A phenylalanine on a strand of the target is the most distinctive residue of this site, which also spans helices and a short loop. The target is a RelE/StbE replicon stabilization toxin from a Candidatus Saccharibacteria bacterium, possibly just one domain of it, and the binder is a nanobody. All structures and outcomes here came from a structure prediction model, and real binding may differ.

Target sequence: MKAKLVFTKKAQKELGRLDAQTRKRIAIKLQYYLEQEKPLEHARPLVHSSLGSFRFRVGHYRIAFDKEGSKYVVVSVIHRKNAYKK

Starting nanobody: QVQLVESGGGSAQPGGSLRLSCAVSGSDFLIYYVGWFRQAPGKQRELVARITYAAGRTNYADSVKGRFTISRDNGWNTVYLQSNSLKPEDSAVYYCNVKIQNLFTGSEYDYWGQGTQVTVSS

Predicted structure:
């Protein structure tokens, strides 16, 4: 396994508040990104953000993460309506 | 909880076909891949075919390329191994293997089926 997805405690709580179908949709799309040859080409860089260095988009959700070697550390899972609150 | 249900093994004549199925169910996990391994008596377990779950990228052992096809059903989490042009050398116990990561803990697990016998006679 070349890439690994890891969730912070904060991200785990946020993910746990979603219904099962939404969690499944997010998981499948994140896995799809990680299976690409260059996963970061599917992410938006975040500049000057405490929410992480990169963002994936899955439907109405924004998935902020940091990359630590082969690990993709998800730091937040939030609805797009709340993504402008920093 | 991940659950595996295997089916489709049995006997075939040389040149025949079998279709193996592996149904993967459960929630709150990320499936990295599903694969088929096989083990003949006195030999090491070997990879036969693997498919990445989301993107559907495939990988095959050289000994089965062109004869075996791994595929999956979207939405049902079932992986198939269509095994054509069977040879006596394909006789083995075939195992479904799933690599997952728990969404909440980040822990990785390999799940294995109990195995199903494929026997190509004569």
């Amino acid at each position: 396994m070349k890439a690994k997805l890891v969730f912070t405690k904060k991200a785990q709580k946020e993910l746990g508040r979603l219904d099962a179908q939404t969690r499944k949709r997010i998981a499948i799309k994140l896995q799809y990104y990680l299976e690409q040859e260059k996963p970061l080409e599917h992410a938006r860089p975040l500049v000057h953000s405490s929410l992480g260095s990169f963002r994936f988009r899955v439907g109405h959700y924004r998935i902020a993460f940091d990359k630590e070697g082969s690990k993709y550390v998800v730091v937040s899972v939030i609805h797009r309506k709340n993504a402008y609150k920093k | 909880q991940v659950q595996l249900v295997e089916s489709g093994g049995g006997s075939a004549q040389p040149g025949g076909s079998l279709r193996l199925s592996c149904a993967v169910s459960g929630s709150d996990f990320l499936i990295y891949y599903v694969g088929w391994f096989r083990q003949a008596p006195g030999k090491q377990r070997e990879l036969v075919a693997r498919i990445t779950y989301a993107a559907g990228r495939t990988n095959y052992a050289d000994s089965v390329k062109g004869r075996f096809t791994i595929s999956r059903d979207n939405g049902w989490n079932t992986v198939y191994l269509q095994s054509n042009s069977l040879k006596p050398e394909d006789s083995a116990v075939y195992y479904c293997n799933v690599k997952i990561q728990n969404l909440f803990t980040g822990s990785e697990y390999d799940y294995w089926g109990q195995g199903t016998q494929v026997t190509v006679s004569s």

Residues are numbered sequentially along each chain, without an antibody numbering scheme. Every edit was made in the nanobody and compared with the current lead, initially the starting design.

## Round 1: Leu30→Phe

Leu30, in CDR1, rested against the target's Leu5. With Leu30→Phe, the design ranked about level with the current lead, and the edit was not kept. The ring reached the target's Leu5, Phe7 and Ala27, while the binder's Ala55 lost contact with the target's Tyr32. There seemed to be room for a larger hydrophobic group, but no net gain.

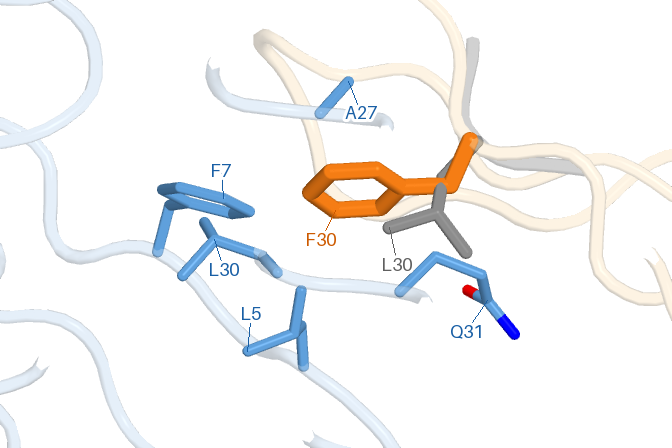
Leu30→Phe, with the old side chain in gray, the new one in orange, and target residues including Leu5, Phe7 and Ala27 in blue. Here and below, any dashes link polar atoms that lie close in one sampled model; the text counts only contacts that most of the models share.

## Round 2: Asp28→Asn

Asp28, in CDR1, formed a salt bridge with the target's Arg23. Asp28→Asn was predicted to be neutral and was set aside. The amide hydrogen-bonded to the same arginine, suggesting that a short polar partner could serve without a charge.

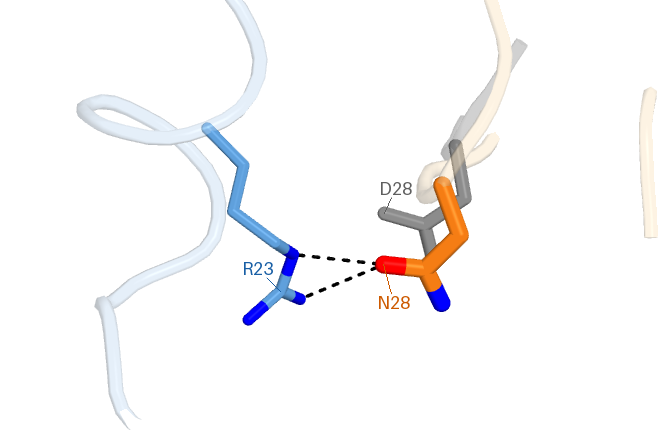
Asp28→Asn beside the target's Arg23.

## Round 3: Tyr53→Asp

Tyr53, in CDR2, only grazed the target's Gln31 and Glu35. Predicted binding was weaker after Tyr53→Asp, so the current lead stayed. The variant could not be placed reliably on the target. A carboxylate near Glu35 may have been repelled, or the ring may have supported its own loop.

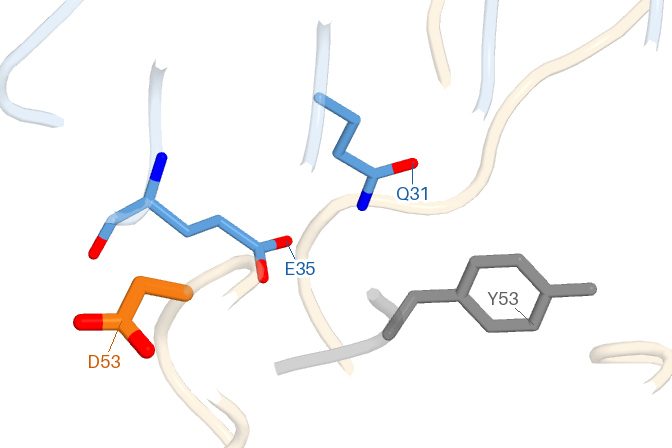
Tyr53→Asp, laid onto the earlier design's pose, near the target's Gln31 and Glu35.

## Round 4: Gln101→Glu

Gln101, in CDR3, hydrogen-bonded to the backbone of the target's Leu5. The Gln101→Glu variant ranked lower and was dropped. Its pose was uncertain, but chemistry offers a possible reason: glutamine can donate a hydrogen bond to a backbone carbonyl, whereas charged glutamate cannot.

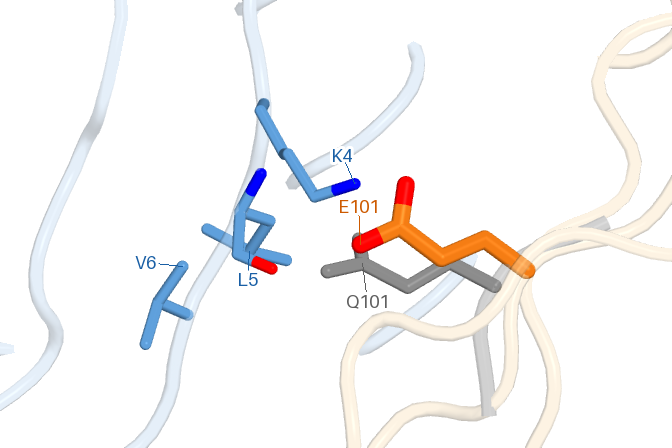
Gln101→Glu alongside the target's Lys4, Leu5 and Val6.

## Round 5: Ala54→Met

Ala54, in CDR2, sat against the target's Gln31 and Tyr32. Ala54→Met left the ranking essentially unchanged and was not adopted. Without a dependable pose, it remained unclear how the longer side chain was accommodated.

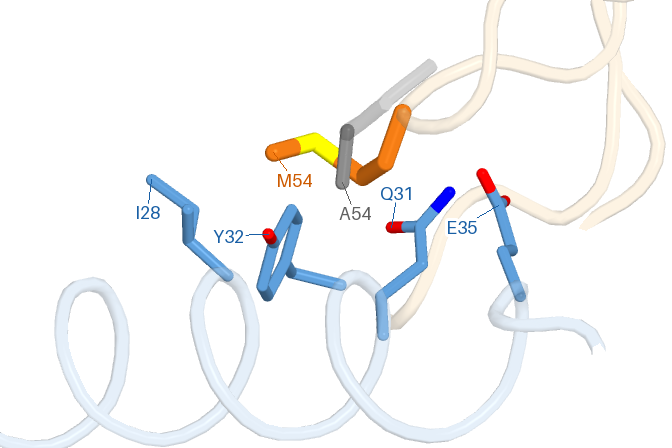
Ala54→Met among the target's Ile28, Gln31, Tyr32 and Glu35.

## Round 6: Arg57→Lys

Arg57, in CDR2, lightly brushed the target's Glu35 and Gln36. The predicted effect of Arg57→Lys was neutral, and arginine stayed. Lysine still skimmed Glu35, although the binder's Glu108 lost its contact with the target's Lys4. Exchanging one positive side chain for another probably mattered little at so loose a contact.

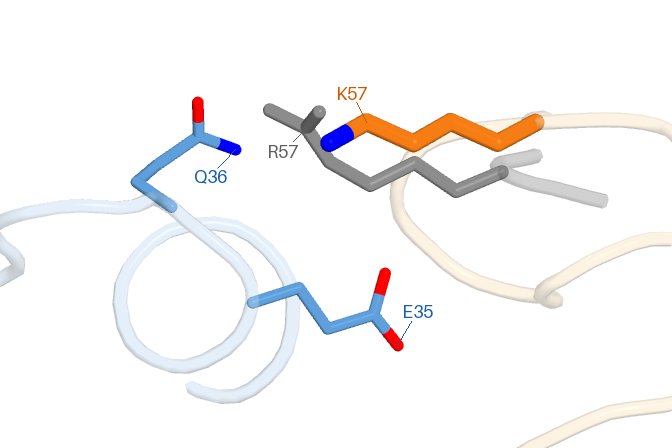
Arg57→Lys near the target's Glu35 and Gln36.

## Round 7: Phe104→Ser

Phe104, in CDR3, lay across the target's Gln12, Leu15 and Gly16, with a backbone hydrogen bond to Gln12. Phe104→Ser was predicted to be deleterious and was discarded. No trustworthy pose emerged. Glycine leaves a flat patch on a helix that a ring can cover, and serine was probably too small and polar to do so.

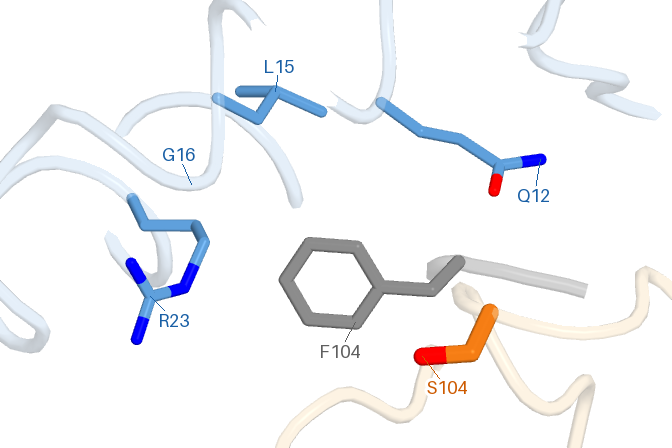
Phe104→Ser facing the target's Gln12, Leu15, Gly16 and Arg23.

## Round 8: Thr105→Lys

Thr105, in CDR3, made only glancing contact with the target's Gln12. After Thr105→Lys, predicted binding was much the same, and the current lead stood. The variant's placement was uncertain, though the threonine had little contact to lose.

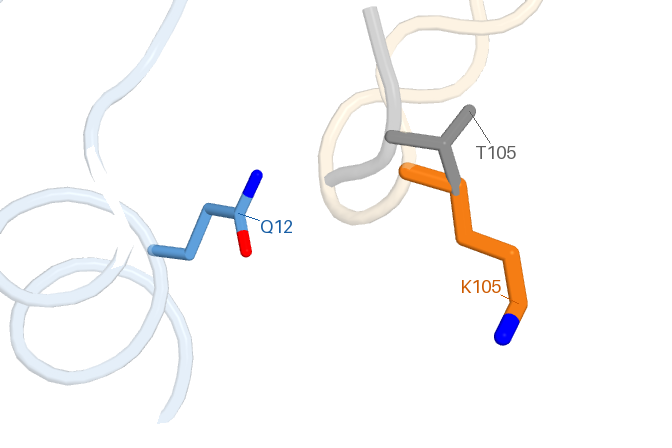
Thr105→Lys near the target's Gln12.

## Round 9: Gly106→Asn

Gly106, in CDR3, had no consistent contact with the target. Gly106→Asn ranked far higher and became the current lead. Asparagine settled against the target's Val6 and hydrogen-bonded to the backbone of its Phe7, while the binder's Thr52 gained a hydrogen bond to the target's Glu35. A strand edge offers backbone groups that an amide can pair with, so the new side chain plausibly anchored CDR3. Replacing glycine may also have stiffened the loop.

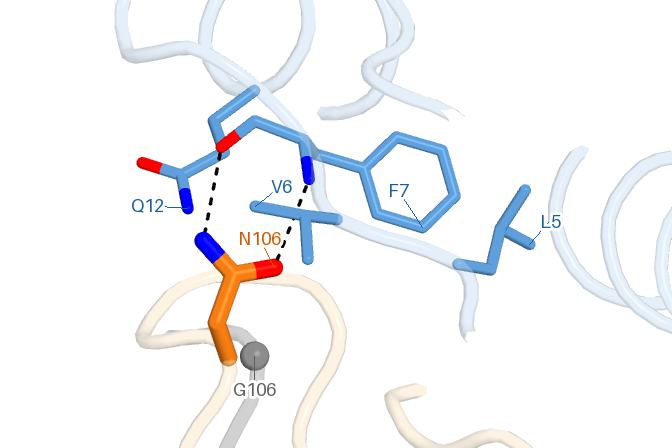
Gly106→Asn beside the target's Leu5, Val6, Phe7 and Gln12.

## Round 10: Thr105→Ser

In the current lead, Thr105 still only skimmed the target's Gln12. Thr105→Ser proved neutral in the prediction and was not retained. Serine made the same faint contact. As with lysine, the result suggested that this side chain contributed little.

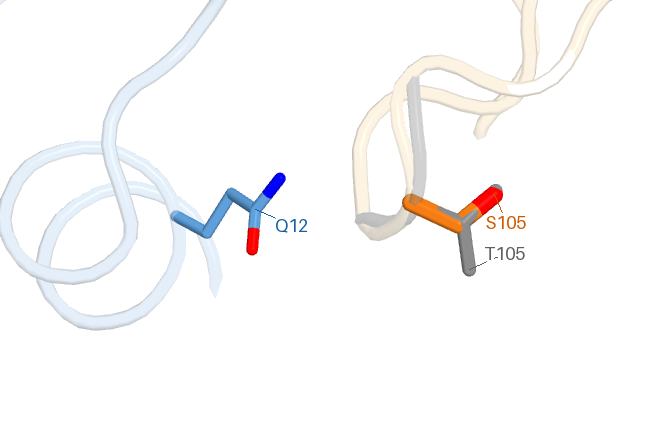
Thr105→Ser near the target's Gln12.

## Round 11: Leu30→Gly

Leu30 now leaned on the target's Ala27 and Gln31. Predicted binding was much weaker with Leu30→Gly, and leucine stayed. Glycine scarcely reached Gln31, and the binder's Phe104 no longer nestled against the target's Gln12. Since phenylalanine had been tolerated earlier, this position probably needed hydrophobic bulk more than one exact shape.

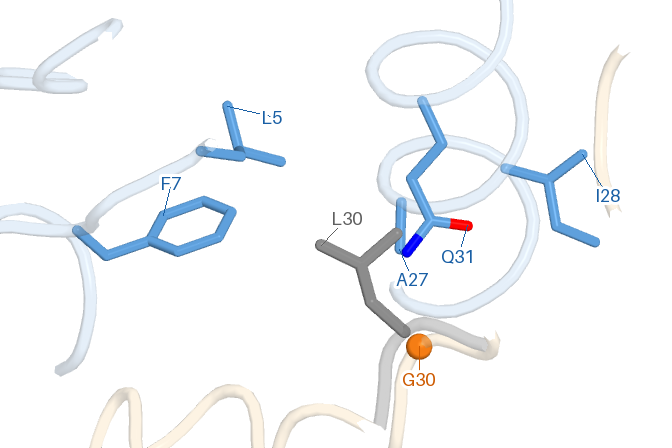
Leu30→Gly opposite the target's Leu5, Phe7, Ala27, Ile28 and Gln31.

## Round 12: Asn106→Asp

Asn106 touched the target's Val6 and hydrogen-bonded to the backbone of its Phe7. Asn106→Asp ranked lower and was rejected. Aspartate kept both interactions, although the binder's Leu30 lost contact with the target's Gln31. The local contacts did not explain the drop; one possibility is the cost of partly burying a charge.

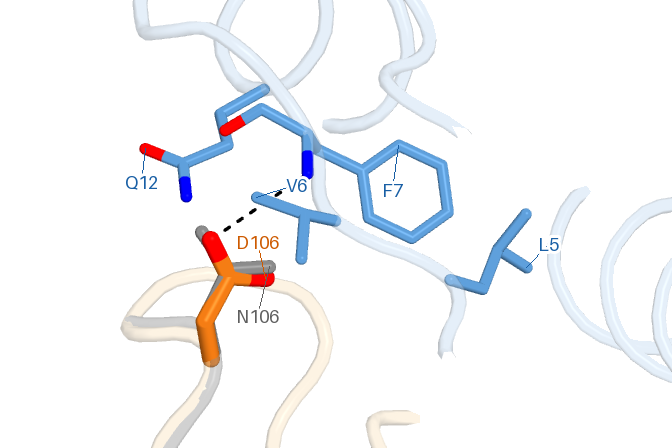
Asn106→Asp beside the target's Leu5, Val6, Phe7 and Gln12.

## Round 13: Ile31→Val

Ile31, in CDR1, had begun with a backbone hydrogen bond to the target's Gln31, but had no persistent target contact in the current lead. The ranking hardly moved with Ile31→Val, which was not kept. Valine just brushed Gln31, so shortening the side chain apparently cost nothing important.

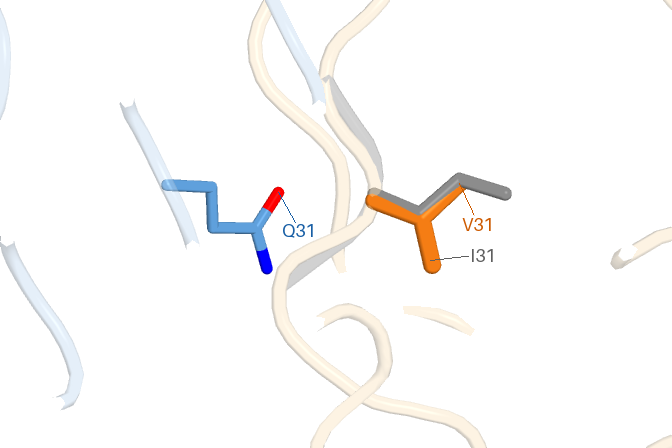
Ile31→Val near the target's Gln31.

## Round 14: Asn106→Ser

Asn106 lay along the target's strand, against Val6 and bonded to the Phe7 backbone. Asn106→Ser was predicted to be strongly deleterious, leaving the current lead in place. Serine only grazed those residues and made no such hydrogen bond, and the binder's Leu30 again lost the target's Gln31. The hydroxyl probably fell short of a backbone that asparagine and aspartate could reach.

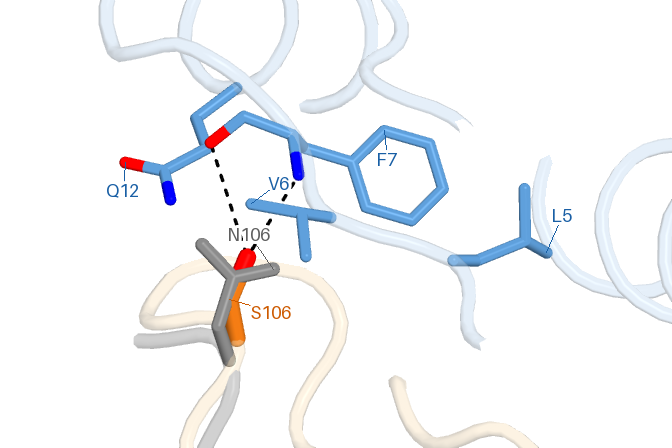
Asn106→Ser beside the target's Leu5, Val6, Phe7 and Gln12.

## Round 15: Asp28→Tyr

Asp28 still held its salt bridge to the target's Arg23. Asp28→Tyr gave weaker predicted binding and was not carried forward. Tyrosine turned instead to the target's Lys24, lying against it and forming a hydrogen bond. The binder's Tyr53 gained contact with the target's Ile28, while its Leu103 lost the target's Ala27. These gains seemingly did not replace the link to Arg23, which asparagine had preserved.

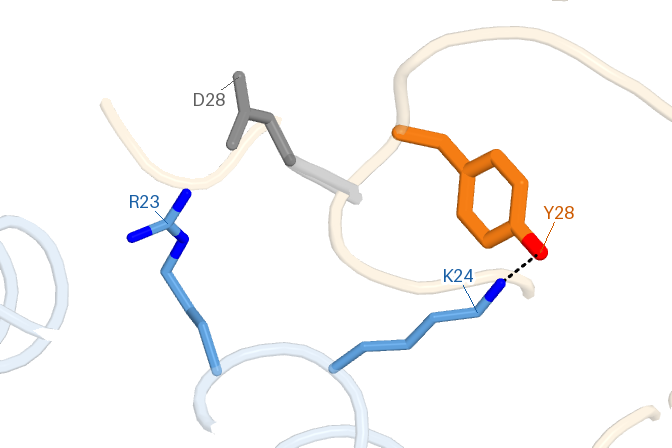
Asp28→Tyr near the target's Arg23 and Lys24.

## Round 16: Ala55→Arg

Ala55, in CDR2, touched the target's Glu35 and bonded to it through its own backbone. The design with Ala55→Arg ranked lower, so alanine stayed. Arginine kept these interactions, reached the target's Tyr32 and added a hydrogen bond to the Glu35 backbone, but formed no salt bridge. The contacts left the decline unexplained.

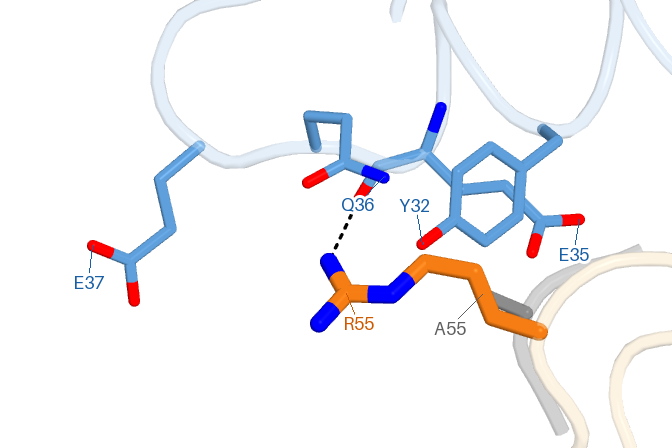
Ala55→Arg among the target's Tyr32, Glu35, Gln36 and Glu37.

## Round 17: Tyr32→Leu

The binder's Tyr32, in CDR1, now rested on the target's Gln31. Tyr32→Leu was predicted to be beneficial, and the variant became the current lead. Leucine itself only brushed the target's Gln31 and Glu35. However, the binder's Leu30 gained contact with the target's Ile28, and Asn106 with the target's Phe7. The benefit was perhaps indirect, with the smaller side chain letting other residues seat more closely.

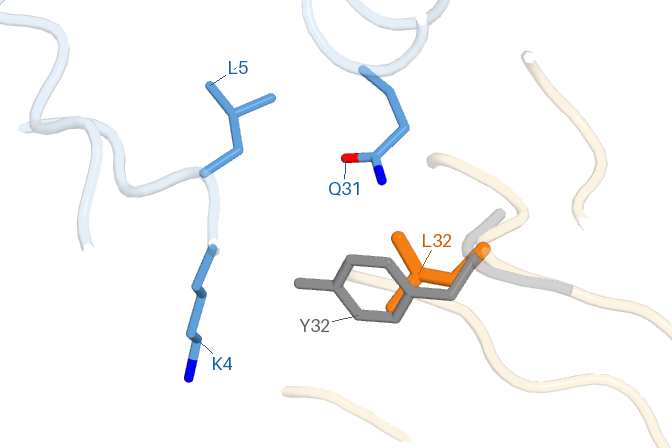
The binder's Tyr32→Leu near the target's Lys4, Leu5 and Gln31.

## Round 18: Ile100→Ala

Ile100, in CDR3, made no lasting contact with the target. Predicted binding stayed about the same after Ile100→Ala, and the edit was left out. Alanine made no steady contact either, consistent with a position outside the interface.

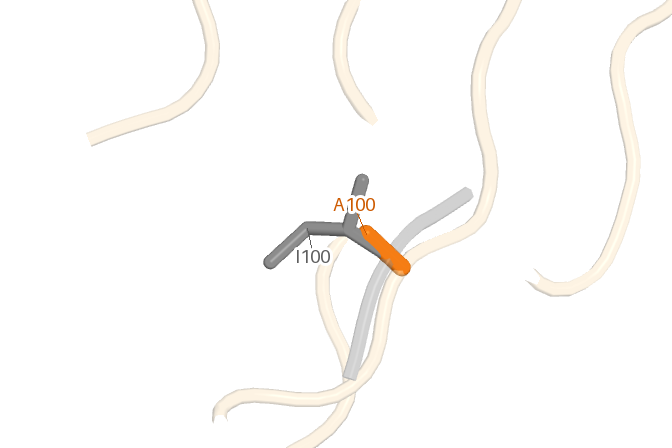
Ile100→Ala, with no target residue close enough to be drawn.

## Round 19: Asn106→Tyr

Asn106 now nestled against the target's Val6 and Phe7, retaining its hydrogen bond to the Phe7 backbone. Asn106→Tyr ranked far lower and was discarded. The ring met the target's Phe7, Gln12 and Leu15, but the hydrogen bond vanished. The binder's Gln101 also lost its bond to the target's Leu5, while Leu103 and Phe104 lost the target's Arg23 and Gly16, respectively. The bulky ring probably displaced CDR3 from the strand.

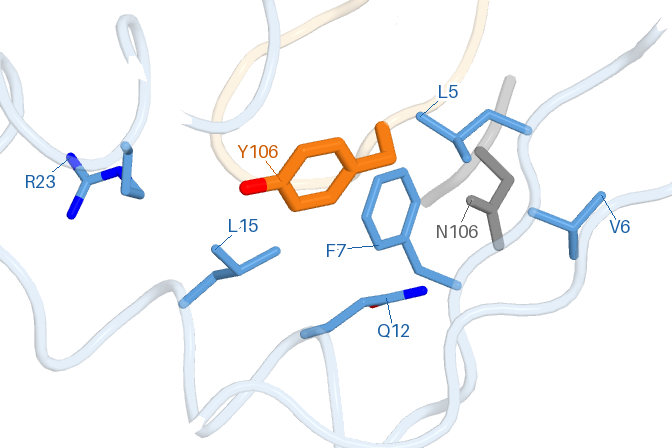
Asn106→Tyr among target residues including Val6, Phe7, Gln12 and Leu15.

## What the predictions favor

The best design was the lead from round 17, carrying Gly106→Asn and Tyr32→Leu. It ranked far higher than the start, with moderate confidence in its predicted interface.

Final nanobody: QVQLVESGGGSAQPGGSLRLSCAVSGSDFLILYVGWFRQAPGKQRELVARITYAAGRTNYADSVKGRFTISRDNGWNTVYLQSNSLKPEDSAVYYCNVKIQNLFTNSEYDYWGQGTQVTVSS

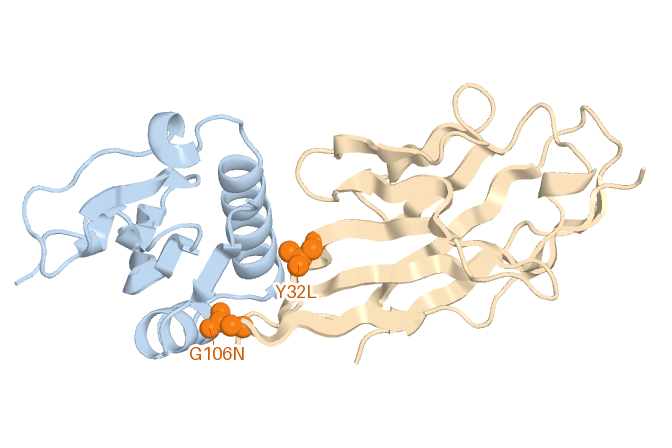
The final complex, with the target in pale blue, the binder in pale orange, and the side chains changed by Tyr32→Leu and Gly106→Asn as orange spheres.

Along the target's strand, the predictions favored neutral amides that bonded to the backbone: the binder's Gln101 at Leu5 and its Asn106 at Phe7. Position 106 appeared especially selective for length, size and charge.

Against the helices, they favored hydrophobic bulk at binder position 30, facing the target's Ala27, Ile28 and Gln31, and Phe104 over the target's Gln12, Leu15 and Gly16. The binder's Leu103 also covered the target's Phe7, Arg23 and Ala27, but was never varied. A short polar residue at binder position 28 suited the target's Arg23, and leucine outranked tyrosine at binder position 32. CDR2 engaged the target's Glu35 through Thr52, Ala55 and Arg57. Binder positions 31, 54, 57, 100 and 105 tolerated the edits tried.

The predictions argued against acids at binder positions 53, 101 and 106, against stripping the bulk from 30 or 104, and against tyrosine at 28 or arginine at 55. Above all, they disfavored any replacement at 106 that gave up the hydrogen bond to the target's strand.